# Designing an antibody Fv against a PhoP family regulator

The target was a PhoP family transcriptional regulator from Nocardioides, and the binder was an antibody Fv made of a VH and a VL chain. Every structure and outcome here came from a model that predicts complexes and scores their interfaces, so nothing was measured.

Target sequence: MLKVQDVRLDPHERKVWRGDREIRLSRKEFDLLHALMARAGLVVTRAELMEDVWDTTFWTSSKTIDVHLGWLRRKLDDDPRKPRLITTLRGHGLRFETSAETT

Starting design: VH: EVQLQQSGTVLARPGASVKMSCKASGYFSNGDKTHWVKQRPGQGLEWIGTIFPGEGVVSYNQKFKGKAKLTAVTSASTAYMEVSSLTNEDSAVYYCTRHWGDDEERIEYWGQGTSVTVSS VL: DVLMTQTPLSLPVSLGDQASISCRSSQSAMNVFGTERLEWYLQKPGQSPKLLIYKASNRFSGVPDRFSGSGSGTDFTLKISRVEAEDLGVYYCFQGRVPKTFGGGTKLEIK

The predicted pose of the binder on its target:
């Protein structure tokens, strides 16, 4: 069981909660969130995500990640303009924040 | 019972192309991936590439980019590989393999292989 | 590119012996999830490869407990505690991160 902020992720049951509410995710949405939470507070590069979640060294601007990130943020109620859970670090990657206060 | 059925033996001329198939019986999902593996006579195993039909993503070993083309028809539970510009070095058995599930639910299947012989 | 080095290339044994096969990867097999993407396969003559071990140490369904895998990062070992005739063939390690890579193989054969 991973816990970061009010998000809980169970890798064995493949279940995710935000607070008390269970969130239903697609397989790739779950794997993306899992990778970020496993490295919470650290930057996970887009290359690492494409390689370990999508099994590819070929990525055309990592557009696949951005689509899934958008869906994931919506399902988690994480505002992309003022994110409290997942931060995009332009040119570097993604980070699951260990606290809701970013800057 | 065969879970992955591959197409039959191919005898081909140099410079031709061959398209082989790998049909899954029982079930298929958009999250499942199919790997392709080459084995020349008396040689080891070599990963060619992987296709994710539900994601529309194909991952190639760089050695096989432009040589192999992976496709799939999800409704038919069938993956395909086309090998082009055939030479003697393409004479091999080509396997498809698929697995899904994690931990105790891991399922692993290999096709029987498709033998390709390129005659001079 | 990832280099996978298996040793030995050929391993002659008597039935009942213990066998040990080494696999070294030029890059870590551990993915961002903390999973060792290292597998072991056995291929008998004229057959497709069969999965023995996944995640470095997990025995696949139906694999006898005389097979065990160990190691992490870049160094991995497959052990067979008591070799039986059905264990003969070529063993491959496989690194499942991209680019996915097989080792060169180890032929287990009767002395």
């Amino acid at each position: 069981m991973l816990k970061v902020q009010d998000v809980r992720l169970d890798p064995h049951e493949r279940k995710v909660w935000r607070g008390d509410r269970e969130i239903r995710l697609s397989r790739k949405e779950f794997d993306l969130l899992h990778a970020l939470m496993a490295r919470a507070g650290l930057v996970v590069t887009r290359a690492e995500l494409m390689e370990d979640v999508w099994d590819t060294t070929f990525w055309t601007s990592s557009k696949t990640i951005d689509v899934h990130l958008g869906w994931l943020r919506r399902k988690l109620d994480d505002d992309p303009r003022k994110p409290r859970l997942i931060t995009t670090l332009r040119g570097h990657g993604l980070r699951f924040e260990t606290s809701a206060e970013t800057t | 019972e065969v879970q992955l059925q591959q197409s039959g033996t191919v005898l081909a001329r140099p410079g031709a192309s061959v398209k082989m198939s790998c049909k899954a019986s029982g079930y298929f999902s958009n999250g499942d991936k199919t790997h392709w593996v080459k084995q020349r006579p008396g040689q080891g195993l070599e990963w060619i590439g992987t296709i994710f039909p539900g994601e529309g993503v194909v991952s190639y070993n760089q050695k096989f980019k432009g040589k192999a083309k992976l496709t799939a028809v999800t409704s038919a539970s069938t993956a395909y590989m086309e090998v082009s510009s055939l030479t003697n070095e393409d004479s091999a058995v080509y396997y498809c393999t698929r697995h899904w599930g994690d931990d105790e639910e891991r399922i692993e299947y290999w096709g029987q292989g498709t033998s390709v012989t390129v005659s001079s | 590119d990832v280099l996978m080095t298996q040793t030995p290339l050929s391993l002659p044994v008597s039935l009942g012996d213990q066998a040990s096969i080494s696999c070294r990867s030029s890059q870590s097999a551990m993915n961002v999830f903390g999973t060792e993407r290292l597998e072991w396969y056995l291929q008998k003559p004229g057959q497709s490869p069969k999965l023995l071990i996944y995640k470095a140490s997990n025995r696949f369904s139906g694999v006898p407990d005389r097979f065990s895998g160990s190691g992490s990062g870049t160094d991995f070992t497959l052990k067979i505690s008591r070799v039986e005739a059905e264990d003969l063939g070529v063993y491959y390690c496989f690194q499942g991160r991209v680019p996915k890579t097989f080792g060169g193989g180890t032929k287990l054969e009767i002395k």

Residues are numbered sequentially along each chain, not by an antibody scheme. The starting design sat over an acidic stretch of the target. VH K33 and VL K100 formed salt bridges with target D55, VL R97 formed one with target D52, and VH S59 hydrogen-bonded to the backbone of D55. Around these polar contacts, VH F52, VH V57 and VL V98 covered target W54 through T57, while VH E55 reached target K28 and W54. In CDR-L1, VL N31 touched target D52, and VL V32 and F33 lay against helical target residues including A35 and D52.

Each round applied substitutions to the working design, meaning the best one so far, and was judged against it.

Round 1. The substitutions were V to Y at VH position 58, F to W at VL position 33 and R to K at VL position 97. Predicted affinity fell, and they were discarded. VL F33 had rested on target D31, H34, A35, D52 and V53, VL R97 had paired with D52, and VH V58 had only grazed the target. The variant could not be placed reliably, so crowding by tryptophan or weaker pairing by lysine remained conjecture.

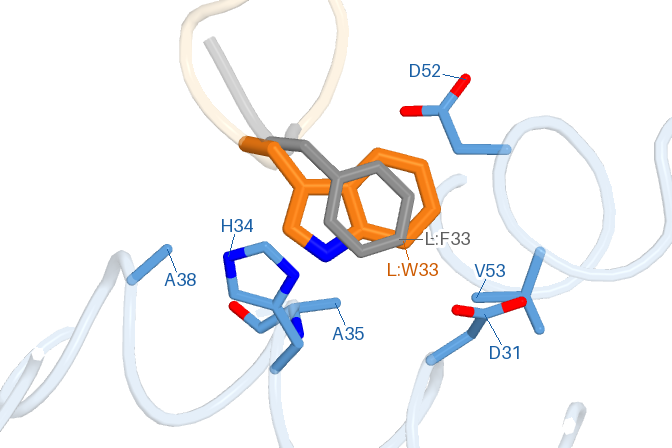
F to W at VL position 33, with the old side chain gray, the new one orange, and target residues including D31, H34, A35 and V53 blue. The close-ups each come from a single predicted structure, whose polar contacts are dashed; the description keeps to bonds found in a majority of the models.

Round 2. K to F at VH position 33 was paired with V to L at VL position 98. The variant was inferior by the score and was dropped. Its pose was uncertain, but phenylalanine has no charge with which to replace the lysine's salt bridge to target D55. That loss was a plausible cause, though inseparable here from the change to VL V98, which had touched target D55, T56 and T57.

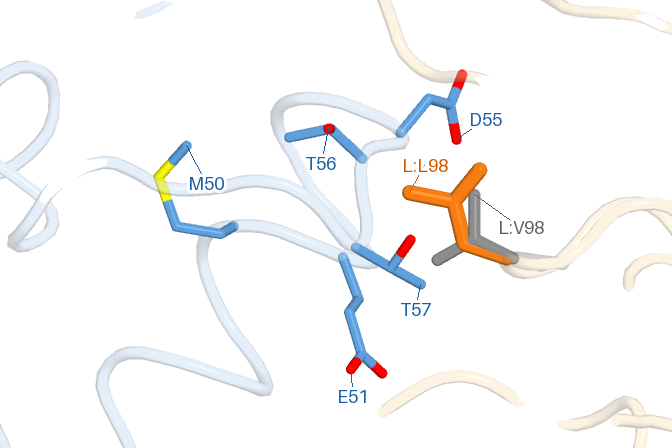
V to L at VL position 98, laid onto the earlier pose beside target E51, D55, T56 and T57.

Round 3. G to I at VH position 31 accompanied V to L at VL position 98. The predicted effect was about neutral, and the starting design stayed. The glycine had brushed target R27, and isoleucine found no lasting contact. VL L98 kept the valine's partners and added target E51. Leucine thus appeared tolerable, which pointed suspicion for round 2 toward the loss of VH K33.

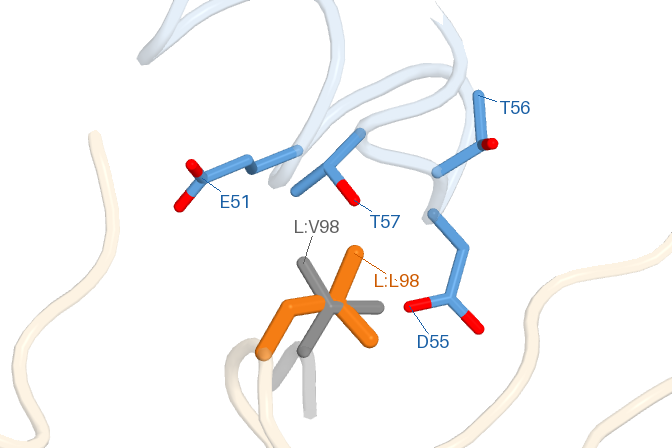
V to L at VL position 98, with target E51, D55, T56 and T57.

Round 4. This round tried F to R at VH position 52 and V to S at VL position 32. The predicted effect was negative, and neither was kept. VH F52 had lain against target W54 and D55, and VL V32 against A35, E48 and D52. Both replacements were more polar and may have given up useful nonpolar packing, but no dependable pose emerged to show it.

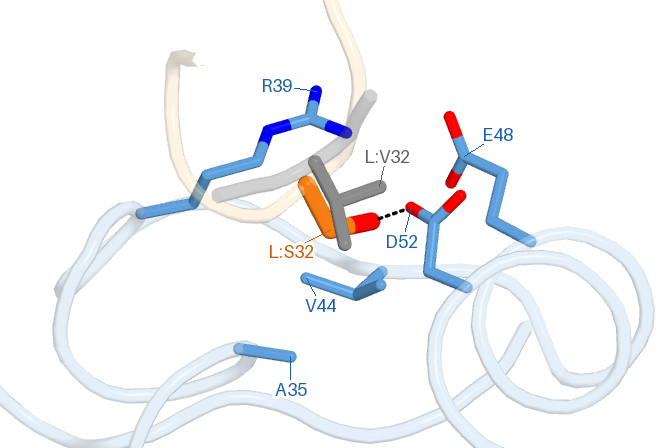
V to S at VL position 32, among target A35, V44, E48 and D52.

Round 5. G to W at VH position 31 came with P to G at VL position 99. Predicted affinity was essentially unchanged, so the working design stood. The tryptophan made no stable contact, and VL G99 only skimmed target T57. VH Q62 gained target F58, while VL F33 lost target D31 and V53 and VL V98 lost D55. Gains and losses may have cancelled.

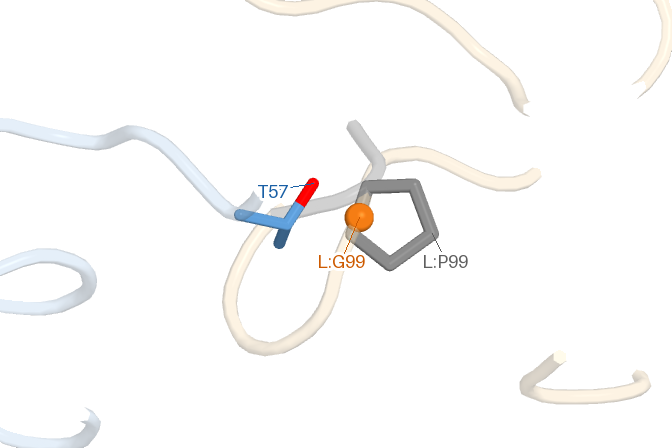
P to G at VL position 99, near target T57.

Round 6. VL received V to Y at position 32 and V to L at position 98. Predicted affinity fell, and the pair was set aside. VL V32 had fitted against target A35, E48 and D52, with its backbone hydrogen-bonded to D52. Because leucine had been tolerated in round 3, the bulky tyrosine was the likelier problem, although the variant's placement was unresolved.

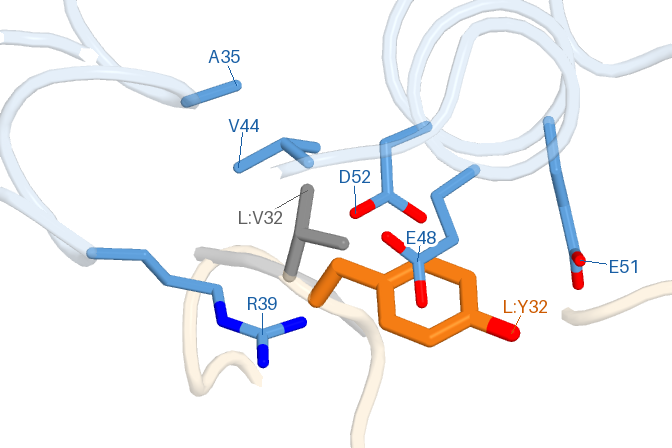
V to Y at VL position 32, with target A35, R39, E48 and D52.

Round 7. The same VL sites took V to N at position 32 and V to K at position 98. This variant was far inferior by the score and was rejected. The valines had supplied nonpolar surface near target A35 and along target D55 to T57, respectively. Polar or charged groups are costlier to bury, a possible explanation that could not be checked without a reliable pose.

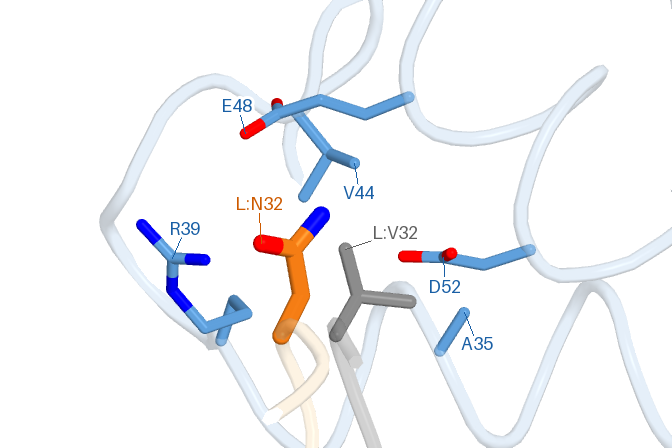
V to N at VL position 32, laid onto the earlier pose near target A35, E48 and D52.

Round 8. V to I at VH position 57 was combined with V to L at VL position 98. Predicted affinity rose, and both entered the working design. VH I57 kept the valine's contact with target T56 and also reached W54. VL L98 met target E51, D55 and T56, though no longer T57, and VH S59 stopped packing against T56. Slightly larger aliphatic groups probably filled the interface better. The neutral round 3 hinted that isoleucine mattered, but neither substitution was tested alone.

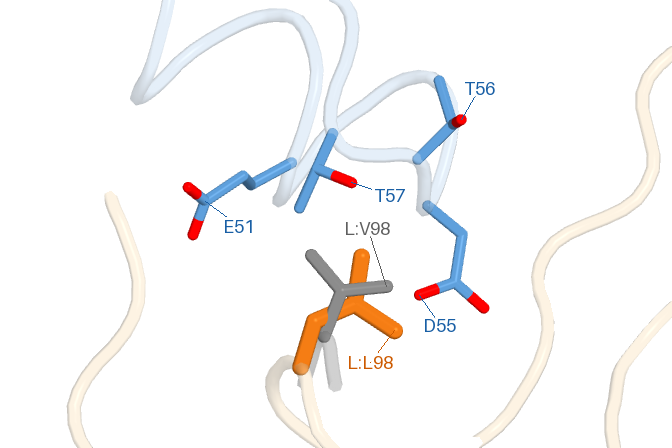
V to L at VL position 98, alongside target E51, D55, T56 and T57.

Round 9. VH took T to F at position 50 and S to D at position 59, while VL took N to K at position 31. The predicted effect was negative, and none was retained. VH F50 packed against target D55, which threonine had hardly reached. VH D59 exchanged serine's bond to the D55 backbone for bonds to target T56 and T57, and VL K31 added one to the target D52 backbone. However, VL V32 lost target V44, and VL F33 lost D31 and V53. That packing may have outweighed the new polar contacts.

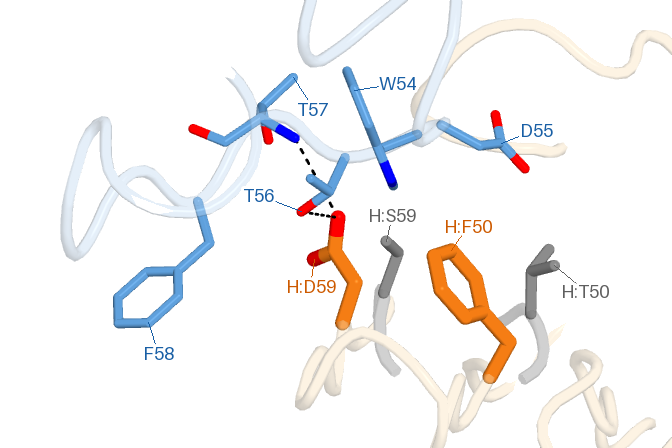
S to D at VH position 59 and T to F at VH position 50, with target W54 through F58.

Round 10. H to D at VH position 35 was tested with N to Q at VL position 31. The result was inferior by the score and was not adopted. Glutamine touched target D52 as asparagine had, while VH D35 lost the histidine's faint contact with target D55. VL R37 and R97 gained salt bridges to target D55 and E51, respectively, yet VL V32 again lost V44. The contacts offered no clear explanation.

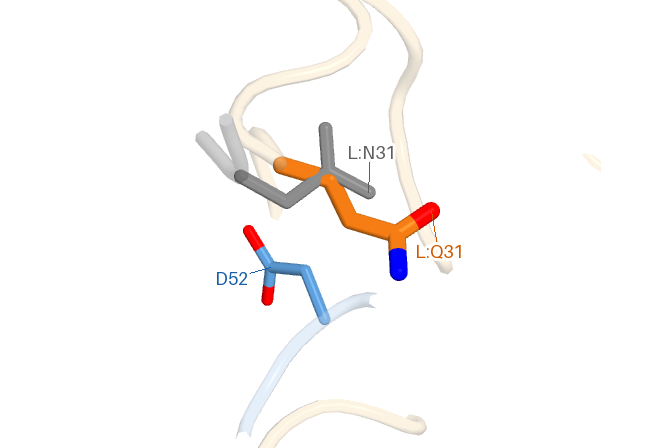
N to Q at VL position 31, beside target D52.

Round 11. The substitutions were F to L at VH position 52 and N to D at VL position 31. The variant was superior by the score and became the working design. VH L52 gave up the ring's contact with target D55 and only brushed K28 and W54. VL D31 stayed against target D52, an unlikely partner given their like charges. VL R37 gained packing and a backbone hydrogen bond with D52, so the benefit may have been indirect.

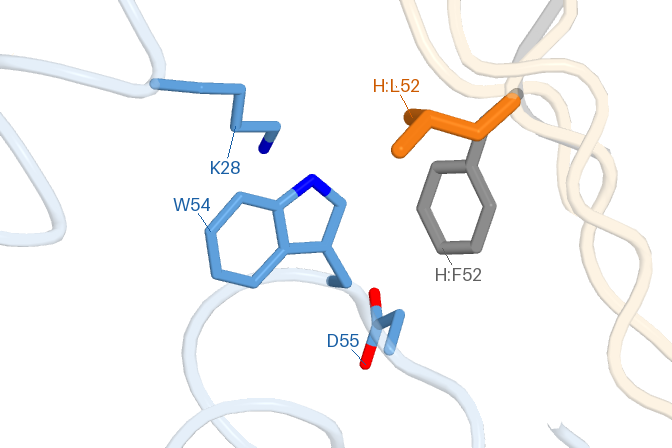
F to L at VH position 52, with target K28, W54 and D55.

Round 12. I to M at VH position 57 went with F to D at VL position 33. Predicted affinity fell sharply, and both were discarded. VH I57 had covered target W54 and T56, and VL F33 had spanned target D31, H34, A35, D52 and V53. No trustworthy pose resulted. Replacing a broad ring with a small acid near target acids was a likely liability, though methionine may have contributed.

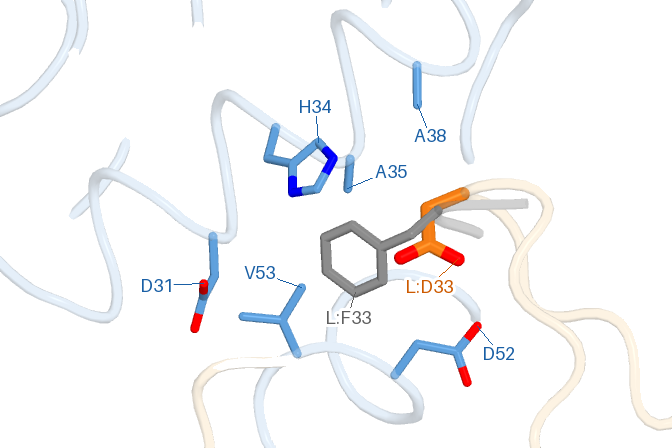
F to D at VL position 33, laid onto the earlier pose among target D31, H34, A35, D52 and V53.

Round 13. VL received D to H at position 31 and R to N at position 97. The predicted effect was strongly negative, leaving the working design unchanged. VL H31 stayed on target D52 and bonded to its backbone, but VL N97 lost the arginine's salt bridge to D52 and found no replacement. VL V32 also shifted from target A35 and E48 to R39. Losing the charge pair may have loosened this region.

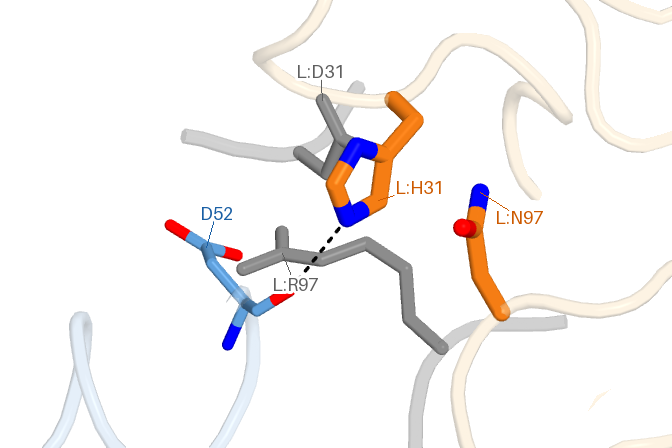
D to H at VL position 31 and R to N at VL position 97, around target D52.

Round 14. L to K at VL position 98 was joined by K to R at VL position 100. The pair proved far inferior by the score and was dropped. Leucine had packed along target E51, D55, T56 and T57, and VL K100 had paired with D55. The new contacts could not be assigned with confidence. As in round 7, lysine at position 98 accompanied a large loss, suggesting that nearby acids did not make this a good site for charge.

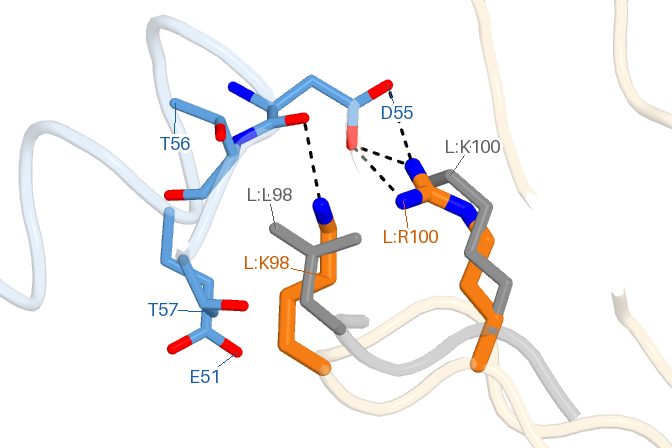
L to K at VL position 98 and K to R at VL position 100, with target E51, D55, T56 and T57.

Round 15. In CDR-H3, VH took D to G at position 102 and E to G at position 104. The predicted effect was positive, and both were carried forward. The aspartate had hydrogen-bonded to target H12, and the glutamate had packed against it. The glycines merely grazed target R14 and H12, while VH D103 gained P11. Direct contacts did not explain the gain, but a more flexible or less negative loop might have.

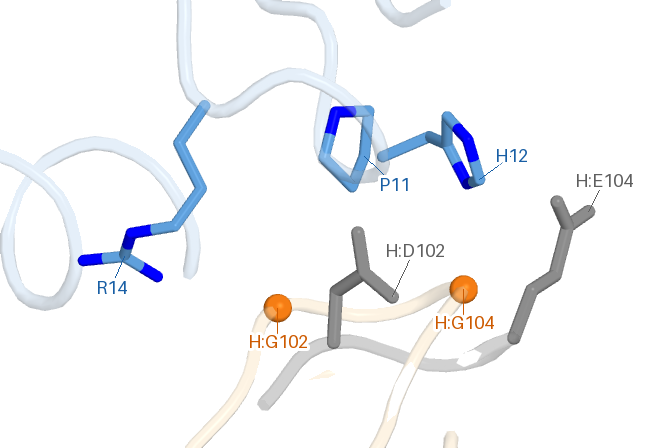
D to G at VH position 102 and E to G at VH position 104, near target P11, H12 and R14.

Round 16. VH received V to I at position 58, H to G at position 99 and G to N at position 101. Predicted affinity rose, and all three joined the working design. Positions 58 and 99 had no persistent target contact before or after. Unlike the glycine, VH N101 packed against target R27, bonded to it through its own backbone and hydrogen-bonded to K28. VH D103 gained target H34, although VH D32 lost a salt bridge to R27. Asparagine was the most visible contributor, but its effect was not isolated.

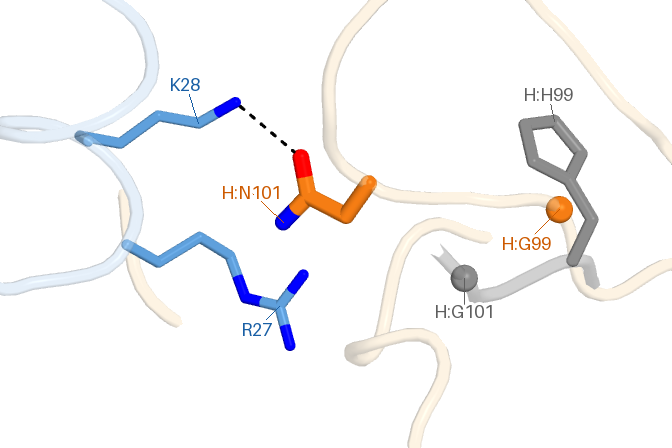
G to N at VH position 101 and H to G at VH position 99, with the old binder laid onto the new pose by target R27 and K28.

Round 17. E to F at VH position 55 was paired with L to R at VL position 98. Predicted affinity fell steeply, and neither was kept. VH F55 touched target K28 and W54 as glutamate had. VL R98 gained a salt bridge to target D55 and backbone hydrogen bonds, but lacked the leucine's contact with T56. Meanwhile VH N101 lost its bonds to target R27 and K28, and VL D31 left D52. Accommodating the new residues may have disturbed the wider interface.

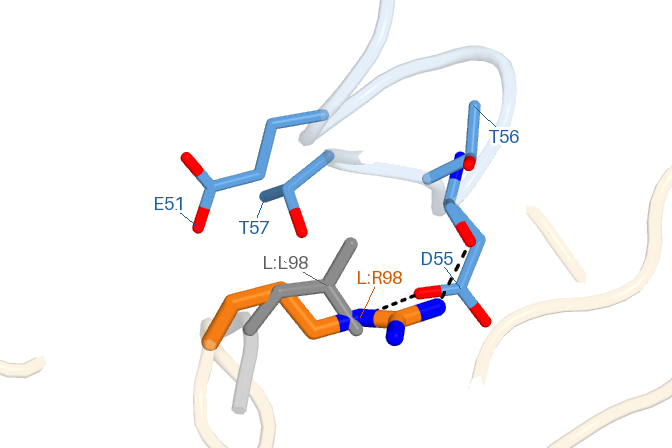
L to R at VL position 98, with target E51, D55, T56 and T57.

Round 18. K to R at VH position 33 came with F to H at VL position 33. The variant was inferior by the score and was rejected. VH R33 kept the salt bridge to target D55 and bonded to the V53 backbone, but approached the like-charged target K28. VL H33 bonded to the backbone of target D31 while losing the phenylalanine's contact with V53. Either repulsion or reduced nonpolar packing could have been responsible.

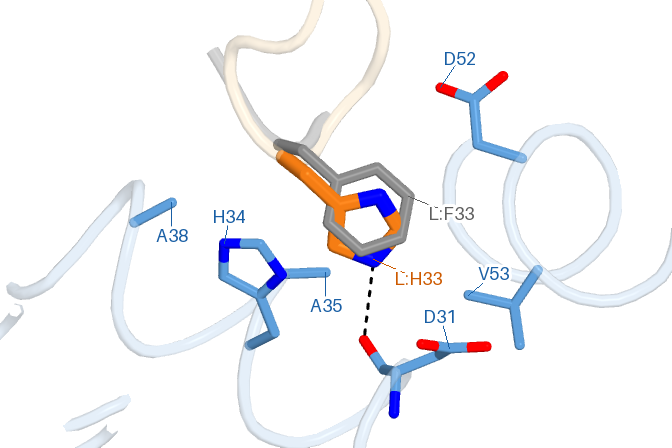
F to H at VL position 33, among target D31, H34, A35 and V53.

The best design overall came from round 16 and was far superior to the start by the score, with a confidently predicted interface. It carried VH L52, I57, I58, G99, N101, G102 and G104, together with VL D31 and L98.

Final design: VH: EVQLQQSGTVLARPGASVKMSCKASGYFSNGDKTHWVKQRPGQGLEWIGTILPGEGIISYNQKFKGKAKLTAVTSASTAYMEVSSLTNEDSAVYYCTRGWNGDGERIEYWGQGTSVTVSS VL: DVLMTQTPLSLPVSLGDQASISCRSSQSAMDVFGTERLEWYLQKPGQSPKLLIYKASNRFSGVPDRFSGSGSGTDFTLKISRVEAEDLGVYYCFQGRLPKTFGGGTKLEIK

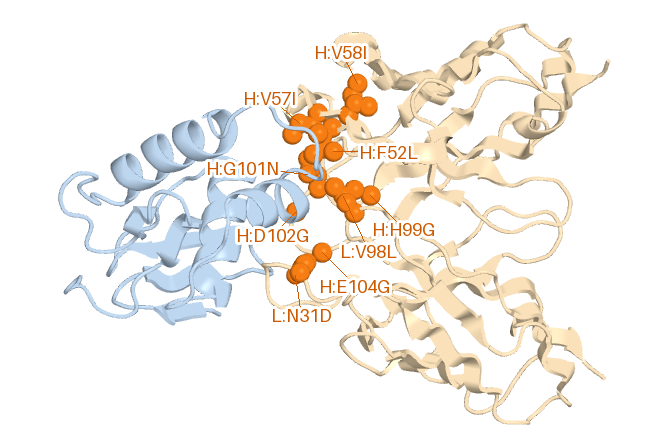
The whole final complex, with the target pale blue, the binder pale orange and side chains that differ from the start as orange spheres.

The predictions favored a binder that met the target's acids with well-placed positive charges: VH K33, VL K100 and VL R37 at D55, and VL R97 at D52. Around these they favored nonpolar side chains of suitable size, namely valine at VL 32, phenylalanine at VL 33, leucine at VL 98 and isoleucine at VH 57. Leucine at VH 52 and aspartate at VL 31 were favored as a pair, as was a less acidic, glycine-rich CDR-H3 with VH N101 reaching target R27 and K28.

The predictions disfavored variants that removed the charge at VH 33 or VL 97, put polar or bulky groups at VL 32, replaced VL F33, or placed a positive charge at VL 98. Because substitutions always came in groups, these preferences were inferences. New hydrogen bonds and salt bridges repeatedly failed to raise predicted affinity when existing packing was lost along the way.